The target is the basic form of a pathogenesis-related protein 1-like protein from Ipomoea, a member of a family associated with plant defence. The site combines an exposed strand with neighbouring helices and loops, and a 77-residue minibinder lies across it using a strand, a long loop and flanking helices.

Target sequence: MEFSFLQLTIAIITFAAIAQTSFVQSACDSDCVKGFVAAHNAAREIVGSPPVHWNSTVADFAESYAAKRAADCAPQHSFNQAYGENIALASAELSPADAVKSWMDEKKDYDHKINACVGGMECHHYTQAVWGGSTSIGCARVTCKTGWMFVSCNYYPPGNYMGEKPYN

Starting binder: MKRKSPEEQLKALDELEKEVDKLDDDDPIDIYKEKFGEIYKDMINEVGGPISMPSNVRVLSKKSLLLAIKEAKAILQ

Computed backbone of the complex, before any changes:
């Protein structure tokens, strides 16, 4: 018998501890999850987009990326091609609802008839947040070493295909 | 690396637009998408409070790349 019972027991404990640590390090507790989902779905209902649902795989990516940004709060996308992505940064507390509101405030700068941002304004945080083809979200919030907050949401399937409308 | 000025970013987008305009509709755009992506990453706004940053958009064709360039230029003006 090449493996002792003790070696098998140690391997099982180590594997369980690693898995447990991974799940415990979520930056978004249940209130955070509810906040992101509710704020997205309130806006999506207004324009007739289907609701999004929280997805733990998408959220694990968002958390992993936000952890990388915690050192500097650099305003930088992940460019992971699997997901759409919205980022918000603030010098103070930024709740899930306030982060989503900052993206939804771009609705005034989006012209649905011509499917374009107007007035030289950014509008594609809004279009991703309400993108009808995106059915899953996962988000993360971290406080950076600078004292700023970094918030990101990832979307699956990704949206913001230029030339396509986010909703009918 | 030092962030380019909005004027330098606009010039780079104008030059890229001219290159992309010369393509046929079904020509590969991968190298031009990459050039656009580098300029777009550099366009980060700096303000207090919640900051506006370029959104993550997806470009699959010459037409959609020209639309993305046009919108990026409008942001810089």
């Amino acid at each position: 018998m090449e493996f002792s019972f003790l070696q098998l027991t140690i391997a099982i404990i180590t594997f369980a501890a690693i898995a447990q640590t991974s799940f415990v390090q979520s930056a978004c507790d249940s209130d955070c999850v509810k906040g992101f989902v509710a704020a997205h779905n309130a806006a999506r209902e207004i324009v007739g987009s289907p609701p999004v649902h929280w997805n733990s795989t998408v959220a694990d990516f968002a958390e992993s990326y936000a952890a990388k940004r915690a050192a500097d709060c650099a305003p930088q996308h992940s460019f992971n091609q699997a997901y759409g992505e919205n980022i918000a940064l603030a010098s103070a507390e930024l709740s899930p609802a306030d982060a989503v509101k900052s993206w939804m405030d771009e609705k005034k700068d989006y012209d649905h008839k011509i499917n374009a941002c107007v007035g030289g304004m950014e509008c594609h945080h809004y279009t991703q947040a309400v993108w009808g083809g995106s059915t899953s979200i996962g988000c993360a919030r971290v406080t950076c070493k600078t004292g700023w907050m970094f918030v990101s949401c990832n979307y699956y399937p990704p949206g913001n295909y230029m030339g396509e409308k986010p909703y009918n | 690396m030092k962030r380019k000025s909005p004027e330098e970013q606009l010039k780079a987008l104008d030059e890229l637009e001219k290159e992309v305009d010369k393509l046929d509709d079904d020509d590969p755009i991968d190298i031009y998408k990459e050039k656009f992506g580098e300029i777009y990453k550099d366009m980060i706004n700096e303000v207090g409070g919640p900051i506006s940053m370029p959104s993550n958009v997806r470009v699959l064709s010459k037409k959609s790349l020209l639309l993305a360039i046009k919108e990026a230029k409008a942001i810089l003006q």

All structures and binding effects described here are computed, and none is measured. Each round makes one substitution in the working design, the best binder so far, and is judged against it.

## Round 1: Arg58→Asn

The binder is modified through Arg58→Asn, and its predicted affinity falls. From the binder's loop, arginine hydrogen-bonds to the backbone of target Gln81 and Tyr83, lies against Pro158 and Tyr161, and pairs its main chain with Asn160 and Met162. The variant cannot be placed reliably, perhaps because asparagine is too short to span this region.

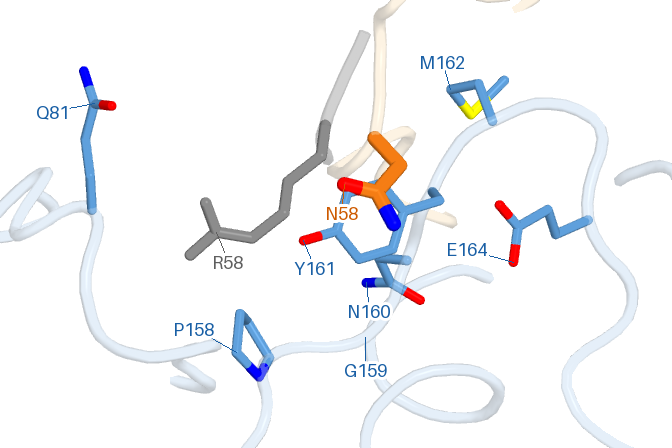
Arg58→Asn, with the old side chain in gray, the new one in orange, and target residues including Gln81, Pro158 and Tyr161 in blue. These views use one predicted model apiece and draw its polar contacts as dashes; a bond that most other predictions lack is treated as absent in the text.

## Round 2: Leu67→Pro

The Leu67→Pro variant is predicted to bind less avidly than the working design. Leucine only grazes target Met162 and Gly163, yet the proline variant has no dependable binding mode. Proline lacks an amide hydrogen and probably distorts the binder's third helix.

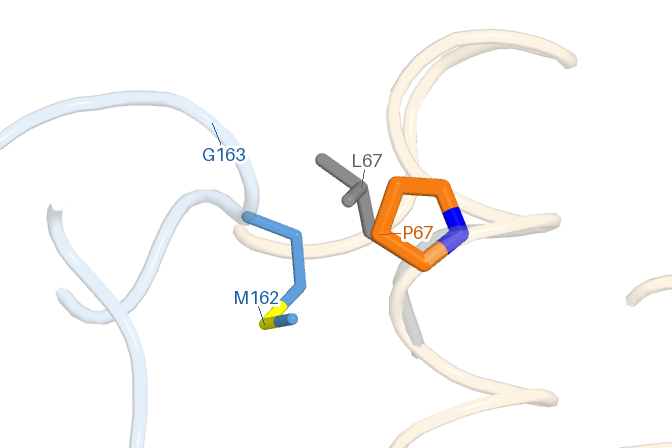
Leu67→Pro beside target Met162 and Gly163.

## Round 3: Val57→Leu

After Val57→Leu, predicted binding improves. Either side chain at this loop position rests on target His124 and Met162, so the partners are unchanged. The longer leucine may fill the space between them better, and it enters the working design.

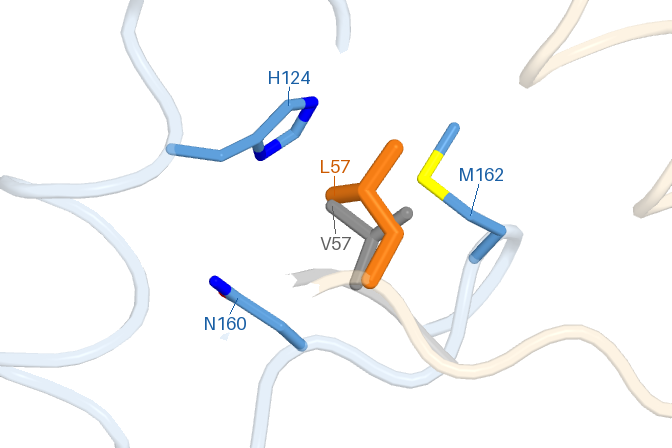
Val57→Leu with target His124, Asn160 and Met162.

## Round 4: Glu38→Phe

With Glu38→Phe, computed affinity falls sharply. The glutamate, in the binder's second helix, has no lasting contact with the target, and the variant's placement is uncertain. The contacts do not explain this loss.

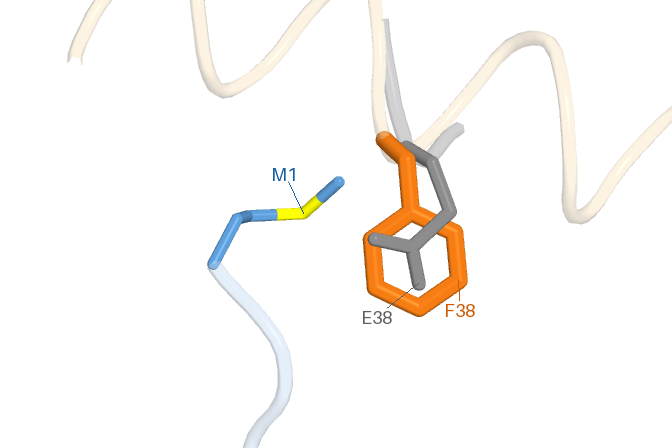
Glu38→Phe with target Met1.

## Round 5: Met53→Leu

The Met53→Leu variant is expected to bind more weakly than the working design. This loop methionine nestles among target Pro75, Gln76, His77 and Ile87, while its backbone hydrogen-bonds to His125. Leucine yields no convincing complex, suggesting that the recess suits a flexible, unbranched chain.

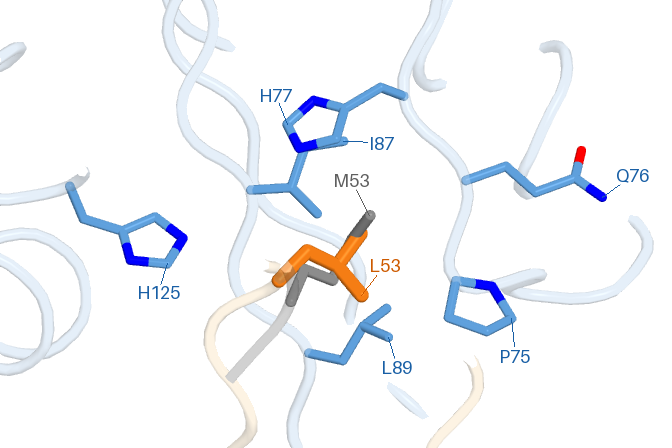
Met53→Leu among target Pro75, Gln76, His77 and Ile87.

## Round 6: Asp42→Tyr

Modelled binding after Asp42→Tyr is greatly reduced. Asp42 belongs to the binder's second helix and has no consistent target partner. The variant does not dock reliably, but no lost contact accounts for that.

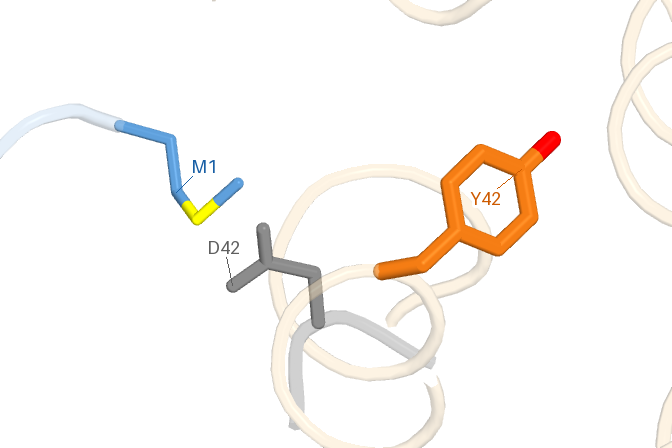
Asp42→Tyr with target Met1.

## Round 7: Ala74→Tyr

The binder takes Ala74→Tyr, and its predicted affinity drops. Alanine, on the third helix, just brushes target Gly120. With tyrosine the arrangement becomes uncertain, possibly because the ring has too little room beside that target loop.

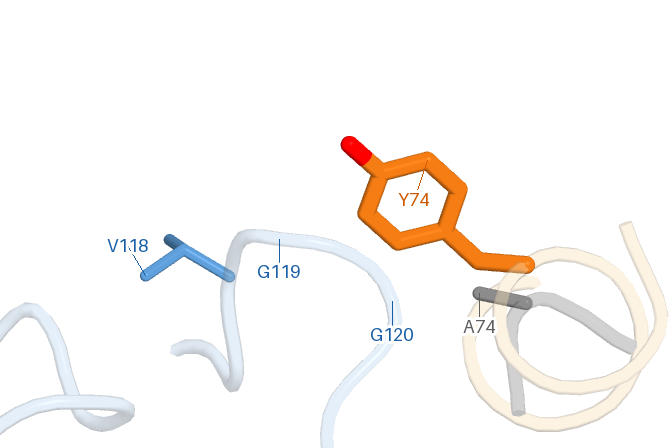
Ala74→Tyr beside target Val118, Gly119 and Gly120.

## Round 8: Ala68→Tyr

The Ala68→Tyr variant is predicted to bind far less avidly than the working design. The alanine methyl, also on the third helix, sits directly against target Met162. No trustworthy complex emerges with tyrosine, whose bulk would plausibly push the helix away.

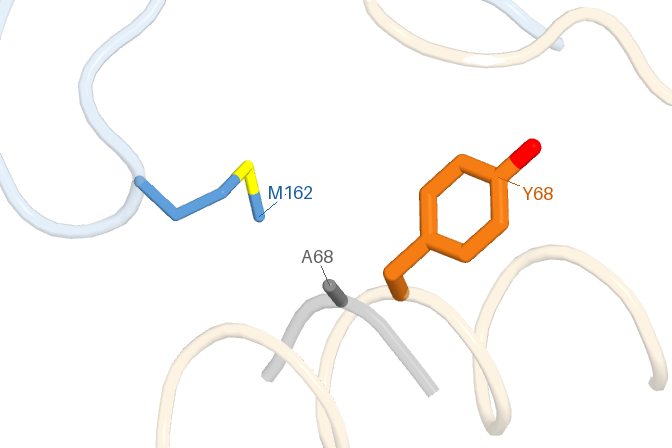
Ala68→Tyr next to target Met162.

## Round 9: Ile75→Lys

After Ile75→Lys, predicted binding is much weaker. Isoleucine, near the end of the third helix, leans on target Glu122. Lysine might seem a natural partner for that acid, but the variant finds no well-defined position. The contact may depend on nonpolar packing against the glutamate's methylenes more than on charge.

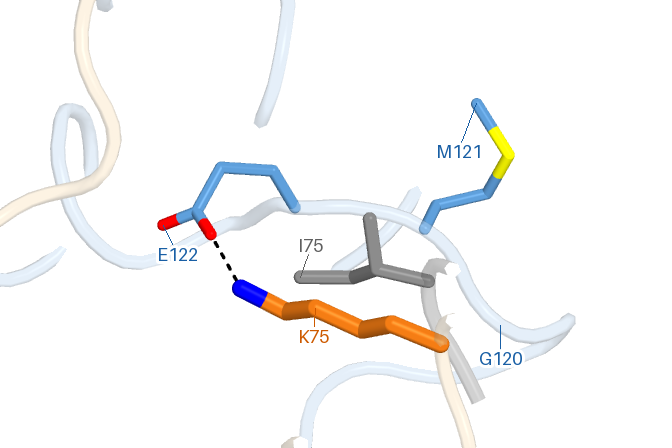
Ile75→Lys with target Gly120, Met121 and Glu122.

## Round 10: Arg58→Gln

With Arg58→Gln, computed affinity falls steeply. In the working design, arginine keeps its earlier contacts and also hydrogen-bonds to the side chain of target Gln81. Glutamine, like asparagine, leaves the complex unresolved. Neither amide has the reach, charge or array of donors that arginine offers, which probably underlies both losses.

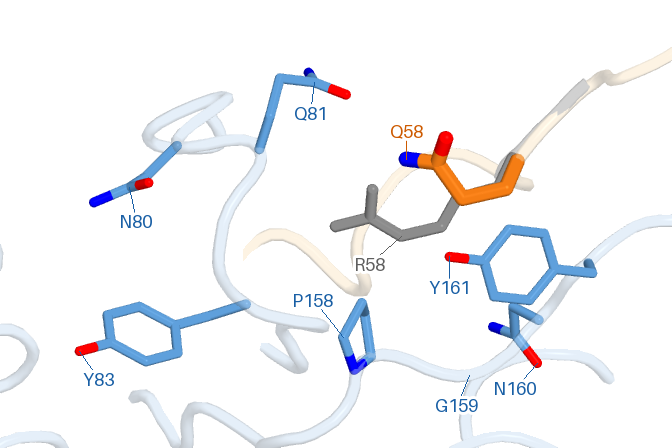
Arg58→Gln among target Gln81, Tyr83, Pro158 and Tyr161.

## Round 11: Ser55→Leu

The Ser55→Leu variant is expected to bind far more weakly than the working design. This loop serine hydrogen-bonds to target Glu122 and tucks against His124 and His125. Leucine has no hydroxyl and probably crowds this polar spot, and the variant cannot be positioned with confidence.

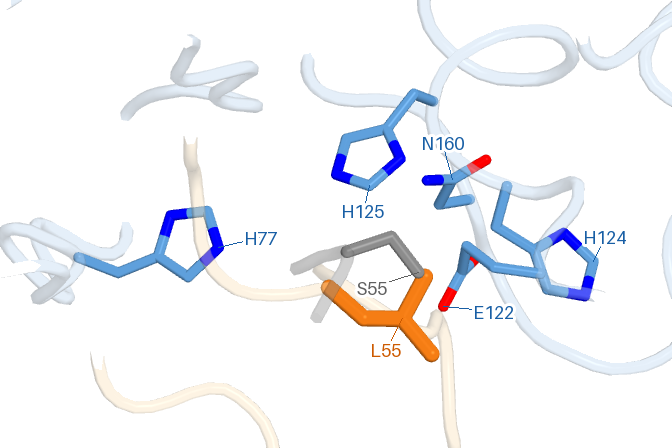
Ser55→Leu near target Glu122, His124 and His125.

## Round 12: Pro50→Ile

Modelled binding after Pro50→Ile is greatly improved. Proline, in the binder's second strand, touches target Ser102; isoleucine keeps that contact and also reaches Leu94. The added hydrophobic packing may help, as may the preference of a β-branched residue for strand geometry. Ile50 joins Leu57 in the working design.

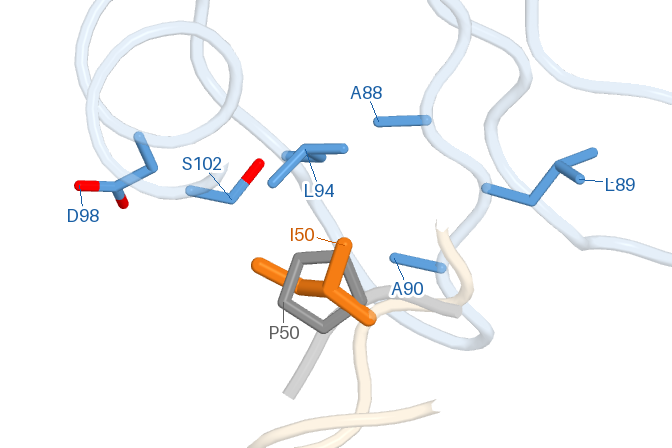
Pro50→Ile with target Leu89, Leu94 and Ser102.

## Round 13: Gly37→Arg

The binder is altered through Gly37→Arg, and its predicted affinity holds steady. Glycine, in the second helix, makes no persistent contact, whereas arginine lies against target Phe79. Binder Gly49 also gains a main-chain hydrogen bond with target Ser91. These additions bring no evident benefit, so glycine stays.

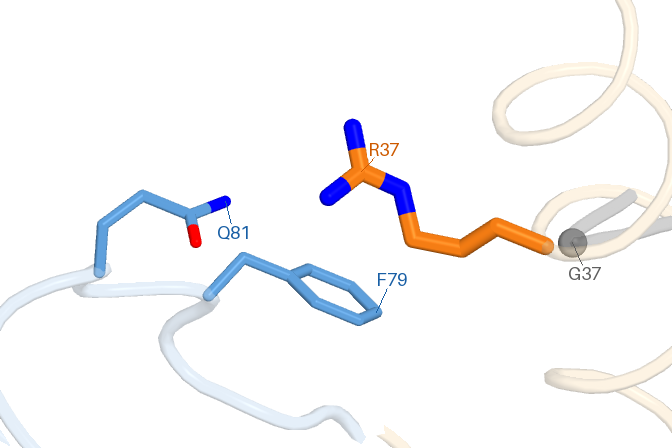
Gly37→Arg beside target Phe79 and Gln81.

## Round 14: Ser64→Trp

The Ser64→Trp variant is predicted to bind much less avidly than the working design. Serine meets target Met162 one helical turn from binder Ala68. Tryptophan gives no reliable docking, again suggesting that this face of the helix lies too close to the target for a large ring.

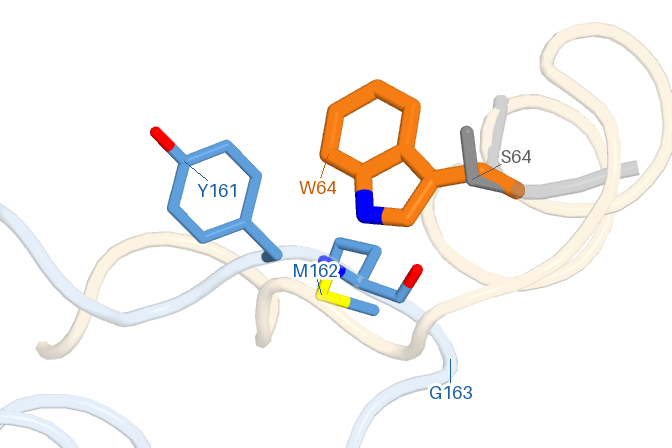
Ser64→Trp with target Tyr161, Met162 and Gly163.

## Round 15: Ser52→His

After Ser52→His, computed binding is stronger. Serine, in the second strand, scarcely reaches target Ile87 and His125. Histidine fits against target Ala88, Ser102, Trp103 and His125 and hydrogen-bonds to Ser102. Its ring appears to fill a vacant, partly polar hollow, and His52 is carried forward.

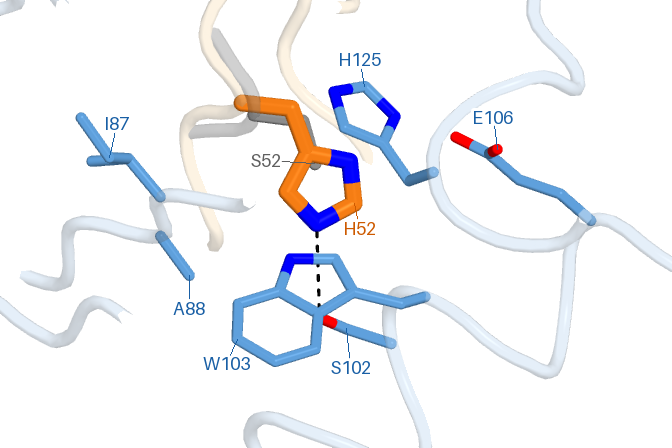
Ser52→His among target Ala88, Ser102, Trp103 and His125.

## Round 16: Ala68→Ile

With Ala68→Ile, predicted affinity drops sharply. Alanine's close fit against target Met162 gives way to an ill-defined complex. Since both tyrosine and isoleucine fare badly here, size is the likely limit, even for an aliphatic side chain facing a methionine.

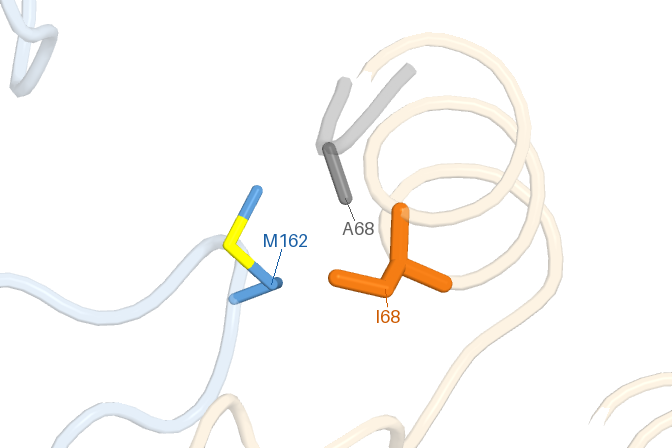
Ala68→Ile next to target Met162.

## Round 17: Glu71→Val

The Glu71→Val variant is expected to bind far less tightly than the working design. From the third helix, glutamate rests on target Cys117 and hydrogen-bonds to its backbone and to His124. Valine merely touches His124. The loss of those polar links probably loosens the helix's hold.

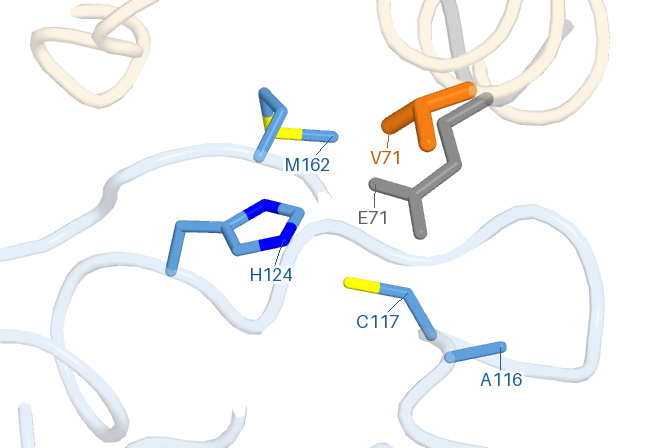
Glu71→Val with target Ala116, Cys117 and His124.

## Round 18: Val59→Leu

Modelled binding after Val59→Leu is essentially unchanged. In the binder's loop, leucine turns a glancing contact with target Met162 into fuller packing, and the backbone of binder Asn56 gains a hydrogen bond to target Asn160. The contacts do not show why no advantage follows, and valine is retained.

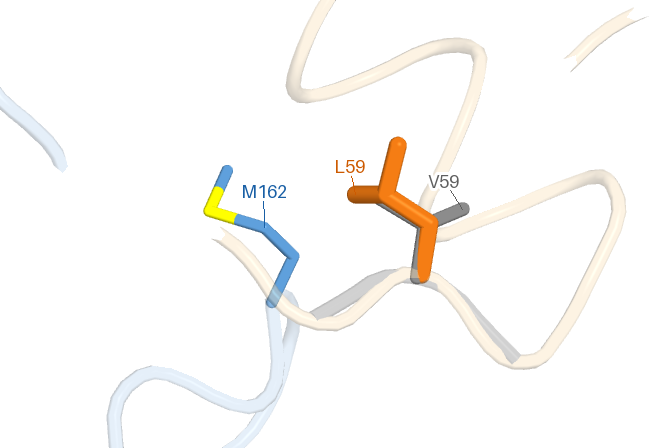
Val59→Leu beside target Met162.

## The resulting design

The best design overall carries Pro50→Ile, Ser52→His and Val57→Leu. It is predicted to bind far better than the starting binder, with a confidently modelled interface.

Final binder: MKRKSPEEQLKALDELEKEVDKLDDDDPIDIYKEKFGEIYKDMINEVGGIIHMPSNLRVLSKKSLLLAIKEAKAILQ

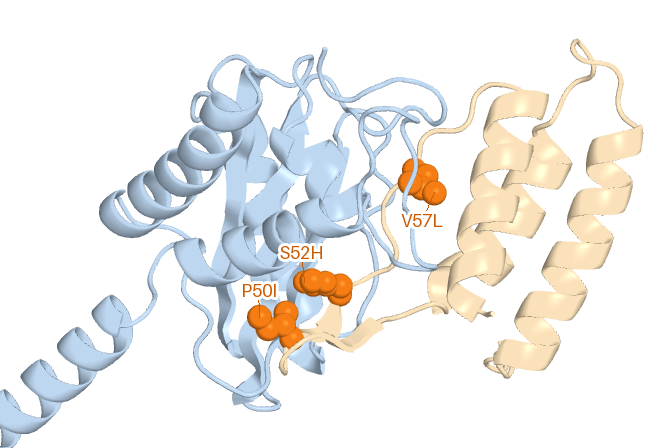
The whole final complex, with the target in pale blue, the binder in pale orange, and binder Ile50, His52 and Leu57 as orange spheres.

## What this target wants

The predictions favor a binder strand that pairs with target Leu89 through Ile51, flanked by a branched hydrophobic residue at 50 to reach target Leu94 and a hydrogen-bonding ring at 52 beside target Ser102 and Trp103. In the binder's loop, they favor a flexible methionine at 53, a small hydroxyl at 55 for target Glu122, leucine at 57 against target His124 and Met162, and arginine at 58 to reach the backbone of target Gln81 and Tyr83.

On the binder's third helix, the preference is for small residues at 64 and 68 facing target Met162, alanine at 74, a hydrogen-bonding glutamate at 71 and a nonpolar side chain at 75. The predictions argue against proline in this helix, bulk on its close-fitting face, and shortening Arg58 or stripping the polar groups from Ser55 and Glu71. They also disfavor the aromatic substitutions tried at binder positions 38 and 42, although neither original residue holds a steady contact with the target.